How does an antibody grip a surface where acidic side chains, which prefer water, sit beside hydrophobic patches? That is the problem posed by this site on a DUF6318 domain-containing protein from Micrococcaceae.

The target sequence: MPEAAKEKSIEGLKAFVPYYYELLAYTLNTDDSKPVRKVTHADCDVCFEEFINTADGNKVAGSWITGADFETSITRAIVDGKSGVVLFTLMQGQMLVYSSTGTQYASFEASSKPLPGSMLLLYDNGWKVQSIETEEES

The starting antibody Fv: VH: EVQLVQSGAEVKKPGSSVKVSCKASGYTTTSVITHWVRQAPGQGLEWIGEIAKVMGMAKYNQKFKDRATLTVDKSTSTAYMELSSLRSEDTAVYYCARKNTKDGSGGFGVWGQGTLVTVSS VL: DIQMTQSPSSVSASVGDRVTITCKASQSIYDWFAWYQQKPGKSPKLLIYKASILQSGVPSRFSDSGSGTDFTLTISSLQPEDFATYFCQQSLSHPWTFGGGTKVEIK

This is the structural model for those sequences.
Amino acid sequence: MPEAAKEKSIEGLKAFVPYYYELLAYTLNTDDSKPVRKVTHADCDVCFEEFINTADGNKVAGSWITGADFETSITRAIVDGKSGVVLFTLMQGQMLVYSSTGTQYASFEASSKPLPGSMLLLYDNGWKVQSIETEEES
Amino acid sequence: EVQLVQSGAEVKKPGSSVKVSCKASGYTTTSVITHWVRQAPGQGLEWIGEIAKVMGMAKYNQKFKDRATLTVDKSTSTAYMELSSLRSEDTAVYYCARKNTKDGSGGFGVWGQGTLVTVSS
Amino acid sequence: DIQMTQSPSSVSASVGDRVTITCKASQSIYDWFAWYQQKPGKSPKLLIYKASILQSGVPSRFSDSGSGTDFTLTISSLQPEDFATYFCQQSLSHPWTFGGGTKVEIK
């Protein structure tokens, strides 16, 4: 974790969000959800269902993902008490999903344009992600 | 509770395409992944695929990979399943569904009402 | 693909009977397993998930027992509303797969 990302501040949020997406990529690429779980709030349905549970299920089934890669660009970050809100754009790389026997059964094409997104965070002995949303362009 | 409301029944010719919608409404503590399942008349259930709302990644049953396209419109909370190159054996009720837990351990606890797609000449 | 083999394909039973339905996975699926009930013209309804947990609102006469490949749905005392078709499902490995169904009919 970058040292700046540990701080309850706007600069901390700006450092934390790219770091969190690096943890999500690591989780999908390695089926190891332990690092990202430490910084994920229990209420983050997207974090668990789309990323953590995917990786955990892959580990048990012997399937795997390659190419998970996320690039974020922070648009705005706000701290209000223990809460953080970050607006960003996201570029997502191509992902390929393989069965335990090596058959490719899923793919996701790389992003063709930046996708707007937002993240809600709670500071509780460090930042924890409470929700992730991606939105249509406003 | 969340409700999944699907588009109405359709009659299609062989070789054409169909696009079924599934709109989520109401409050939910359930899954953010929309699954698609079909049931041919008098037959069992067949999983077509799933799509993640935020990541946008679709996973497909290999049987449908070349003909099915799953998408999500995040602004309207509507998932879509498009099936192309329709054949008579594609005649079925098409369901959308979501799991009842967010930790992935659950079953399909919420189902749409189903959309009958009839493929006939 | 993990094959789910369900038996019997149909059961004739009377109200009050104990009914058992089996489902066998072609490999261990641990507890990534669910049972569904479906009545004609209706969407499937979840009964049991994670191999042993009753969905909210499902009567306690429904239960599941078994190991990582062999699962048994039991209806301890069949009621009139239980005449339906039952499906098992695995959610360990893609594609998610269902058993072929068991129709429970009035004797």

All structures and binding changes here are computed from predicted interfaces, and none is measured. Numbering runs sequentially along each chain. Binder residues carry VH or VL, and unlabelled residues are the target's. Each round modifies the baseline, the best design so far.

## Round 1: VH A52D/K53R

In CDR-H2, VH A52 rests against E50, and the VH K53 backbone hydrogen-bonds to it. Does VH A52D/K53R make this binder stickier?

Result: No, it is predicted to be far less sticky. No reliable pose emerges. Aspartate beside E50 plausibly brings repulsion, though this pair alone cannot assign blame.

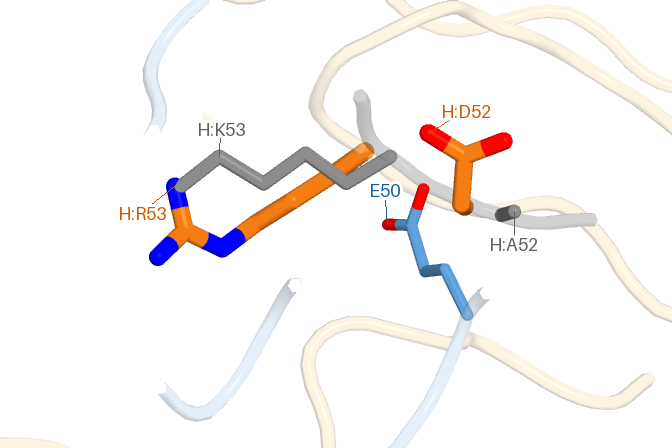
VH A52D/K53R is overlaid on the baseline pose near E50, with old side chains gray, new ones orange and target residues blue. Only one of the repeated predictions is pictured each time, with dashes for its possible hydrogen bonds; the text goes by what most predictions agree on, which may be fewer bonds.

## Round 2: VH V54N/VL L92M

VH V54 touches V46 and bonds to E50 through its backbone, while VL L92, in CDR-L3, touches V60. Is VH V54N/VL L92M likely to harm binding?

Result: Yes, it is predicted to be very harmful. The binder's placement is uncertain. Either substitution could spoil a hydrophobic contact, one through polarity, the other through shape.

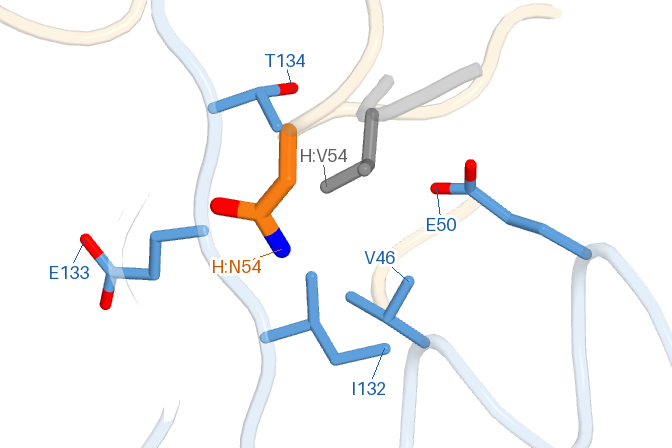
VH V54N is shown with V46, E50 and T134.

## Round 3: VH S31V/K102M

VH S31, in CDR-H1, hydrogen-bonds to E49. VH K102, in CDR-H3, makes a salt bridge with D45 and hydrogen bonds with A42 and N53. Is binding lost with VH S31V/K102M?

Result: Yes, predicted binding declines sharply. There is no dependable pose, but both substitutions remove polar partners of acidic residues, a likely cost.

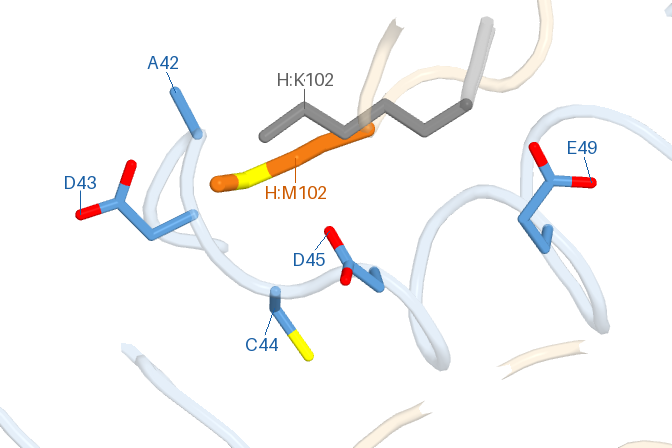
VH K102M appears beside A42, D45 and E49.

## Round 4: VH V54Y/K102Y

VH V54 lies against V46, and VH K102 pairs with D45. Would VH V54Y/K102Y make the binder better?

Result: Probably not; it looks worse. The contacts are unresolved, leaving added bulk and lost charge both as suspects.

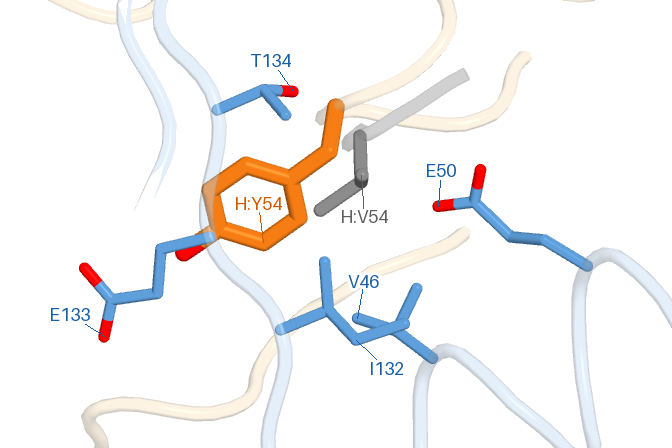
VH V54Y is drawn with V46, E50 and I132.

## Round 5: VH G56F/VL H94Y

VH G56, in CDR-H2, only grazes F108. VL H94, in CDR-L3, touches and hydrogen-bonds to Y105. How does VH G56F/VL H94Y bind compared with the baseline?

Result: It is predicted to bind more weakly. Either new ring might fit poorly, but no trustworthy structure shows which.

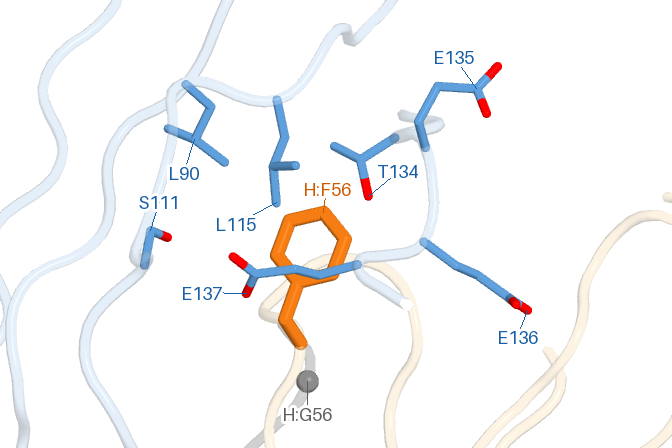
VH G56F is shown near L115, T134 and E136.

## Round 6: VH V32I/M57Q

VH V32, in CDR-H1, contacts V46, E49 and E50. VH M57, in CDR-H2, meets M95, V97 and F108. Does VH V32I/M57Q make the binder stickier?

Result: No, it is computed to be much less sticky. The pose is unsettled. Glutamine may suit the hydrophobic patch badly, or isoleucine may crowd the target's helix.

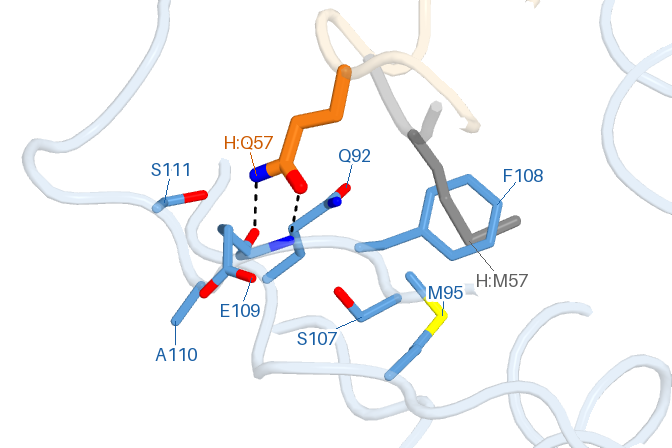
VH M57Q appears with Q92, M95 and F108.

## Round 7: VH G56I

VH G56 has no side chain and scarcely reaches F108. Is VH G56I likely to be harmful?

Result: No, it is predicted to be neutral, and the baseline stays. Isoleucine touches E136, VH V54 and VH K74 gain hydrogen bonds to T134, and VL W32 meets G57. Added contacts, it seems, need not mean a net gain.

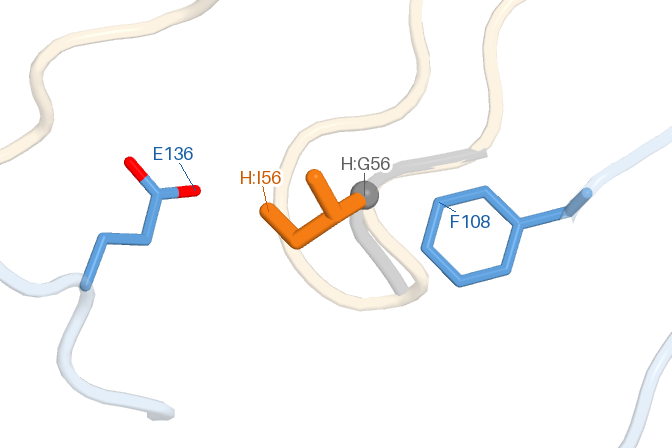
VH G56I is drawn with F108 and E136.

## Round 8: VH K53D

VH K53 holds E50 through its backbone. Is binding lost with VH K53D?

Result: Yes, modelled binding falls steeply. No convincing pose remains. Aspartate could offer the same backbone bond, so repulsion from this acidic surface is the likelier cause.

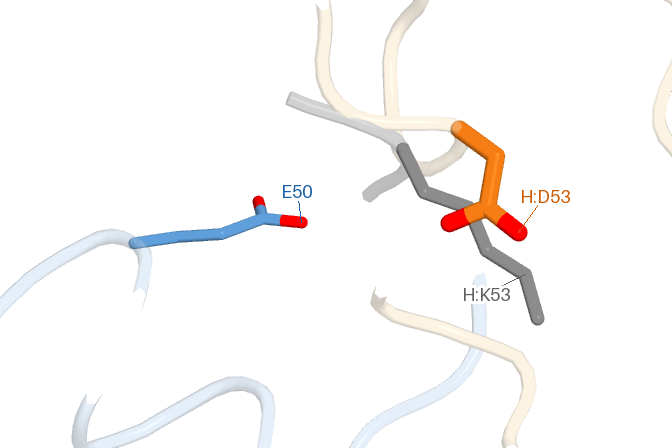
VH K53D is overlaid on the baseline pose beside E50.

## Round 9: VH V54M/K102Y

Recall that VH V54 touches V46 and VH K102 bridges to D45. Would VH V54M/K102Y improve the binder?

Result: Probably not; it looks far worse. The geometry is uncertain. Every variant lacking VH K102 suffers, suggesting that the lysine matters, although each carries a second substitution.

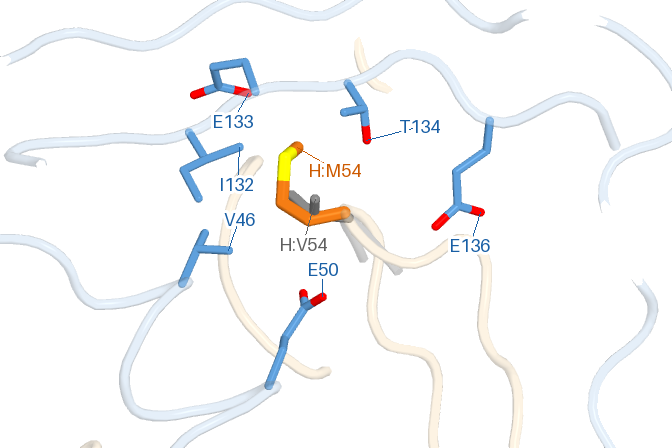
VH V54M is shown among V46, E50 and E133.

## Round 10: VH K53R

The lysine at VH K53 contributes a backbone bond to E50. How does VH K53R alone bind compared with the baseline?

Result: It is predicted to bind more tightly and becomes the baseline. Arginine keeps that bond and adds a salt bridge to E133, probably through its longer reach. VH K74 also gains a bond to the T134 backbone, and VL L92 reaches A61. This implicates VH A52D in round 1.

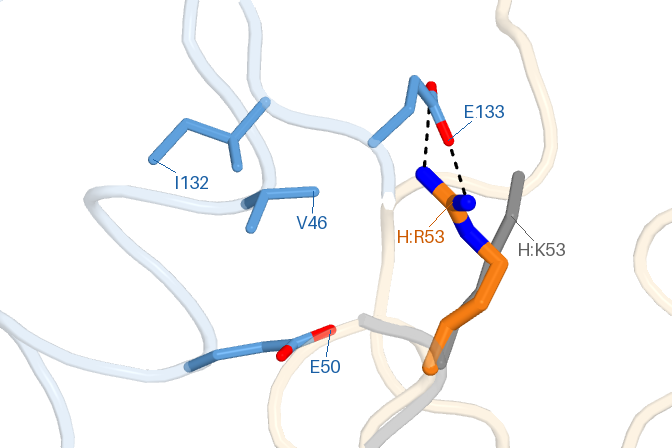
VH K53R appears with E50 and E133.

## Round 11: VL L92T

VL L92 now covers V60 and A61. Does VL L92T make the binder stickier?

Result: No, it is expected to be far less sticky. The complex cannot be placed reliably. Threonine is probably too short and polar for this patch.

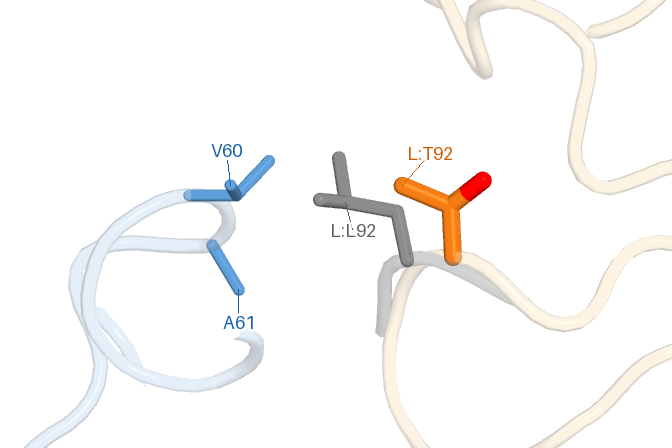
VL L92T is drawn beside V60 and A61.

## Round 12: VH M57I

In this baseline, VH M57 leans on M95 and V97. Is VH M57I likely to harm binding?

Result: Yes, it is predicted to be harmful. Isoleucine trades those partners for F108, which VH K59 also reaches, and VH M55 loses M95. Flexible, unbranched methionine apparently fits better.

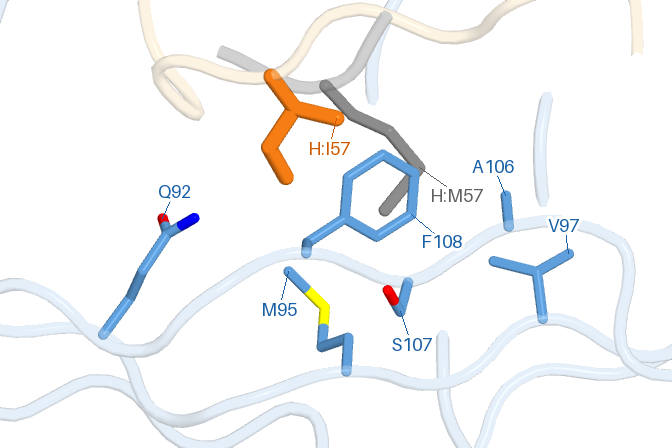
VH M57I is shown with M95, V97 and F108.

## Round 13: VH G104P

VH G104, in CDR-H3, just brushes N53. Is binding lost with VH G104P?

Result: No, predicted binding is gained, and the substitution carries forward. Proline settles against N53, and its ring may also steady the loop.

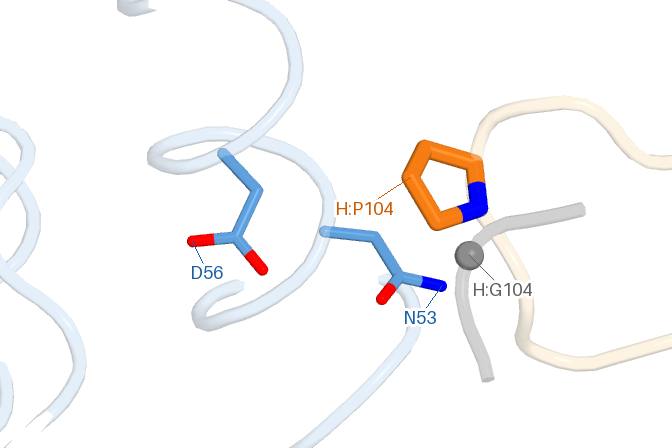
VH G104P appears near N53 and D56.

## Round 14: VL L92Q

VL L92 still sits against V60 and A61. Would VL L92Q make the binder better?

Result: Probably not; it looks much worse. Glutamine hardly reaches V60, and VL Y30 loses it. VH K102 lets go of A42 and F48, though VH V32 gains a backbone bond to E49. As with threonine, a polar group seems ill suited here.

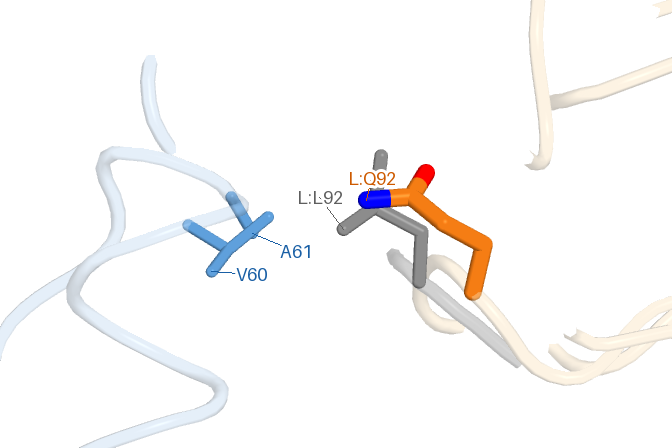
VL L92Q is shown with V60 and A61.

## Round 15: VH M55V

VH M55, in CDR-H2, nestles among E50, F51 and M95, its backbone bonding to E50 and Q92. How does VH M55V bind compared with the baseline?

Result: It is predicted to bind far more weakly. No clear pose results. Short, branched valine presumably cannot fill methionine's space.

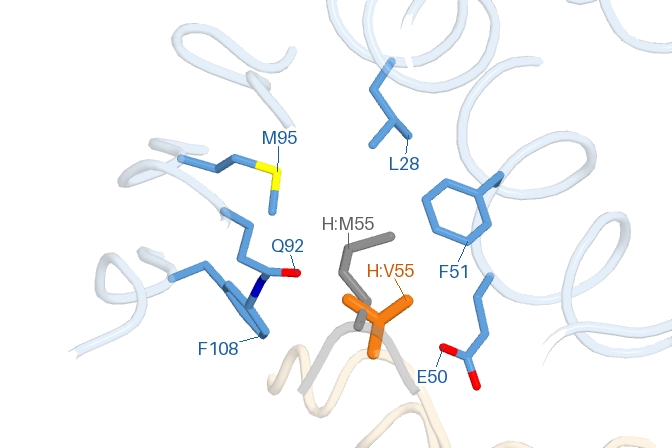
VH M55V is drawn among E50, F51, Q92 and M95.

## Round 16: VH R53Y

VH R53 bonds to E50 and bridges to E133. Does VH R53Y make the binder stickier?

Result: No, it is modelled as far less sticky. Tyrosine keeps the backbone bond but loses the salt bridge. Together with the aspartate result, this suggests that positive charge matters here.

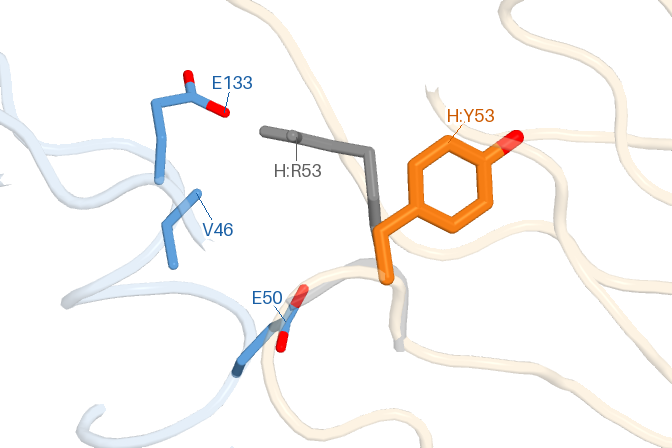
VH R53Y appears with V46, E50 and E133.

## Round 17: VH V32T/K59V

In this baseline, VH V32 touches E49, and VH K59, in CDR-H2, touches Y105. Is VH V32T/K59V likely to be harmful?

Result: No, it is predicted to be beneficial, and both substitutions stay. Threonine contacts D45, V46 and E50 and hydrogen-bonds to E50. Valine meets Y105 and A106, and VH M57 regains F108. The gain could come from the hydroxyl, the hydrophobic packing or both.

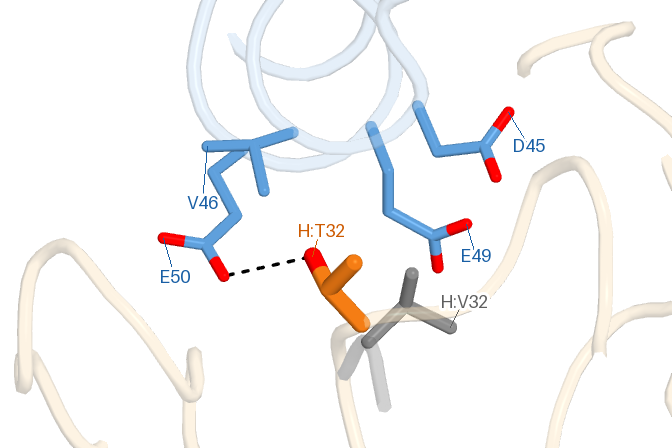
VH V32T is shown with D45, V46, E49 and E50.

## What does this target want?

The best design carries VH V32T/K53R/K59V/G104P and is predicted to bind far better than the start.

Its sequence: VH: EVQLVQSGAEVKKPGSSVKVSCKASGYTTTSTITHWVRQAPGQGLEWIGEIARVMGMAVYNQKFKDRATLTVDKSTSTAYMELSSLRSEDTAVYYCARKNTKDPSGGFGVWGQGTLVTVSS VL: DIQMTQSPSSVSASVGDRVTITCKASQSIYDWFAWYQQKPGKSPKLLIYKASILQSGVPSRFSDSGSGTDFTLTISSLQPEDFATYFCQQSLSHPWTFGGGTKVEIK

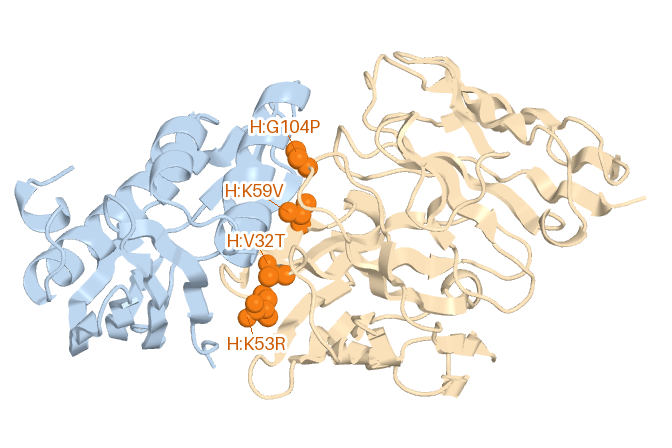
The final complex shows the target in pale blue, the binder in pale orange and the substituted side chains as orange spheres.

The predictions favor an interface centered on CDR-H2, with the backbone of VH positions 53 to 55 bonding to E50. Around it, they favor small VH A52, arginine at VH 53 to reach E133, and methionines at VH 55 and 57 against the hydrophobic patch. Farther out, they favor VH P104 against N53 and VL L92 over V60 and A61.

The support for threonine at VH 32, valines at VH 54 and 59, and lysine at VH 102 is less direct, since it comes from paired substitutions.

On these predictions, avoid acids at VH 52 and 53, loss of positive charge at VH 53, beta-branched replacements for the two methionines, and polar side chains at VL 92.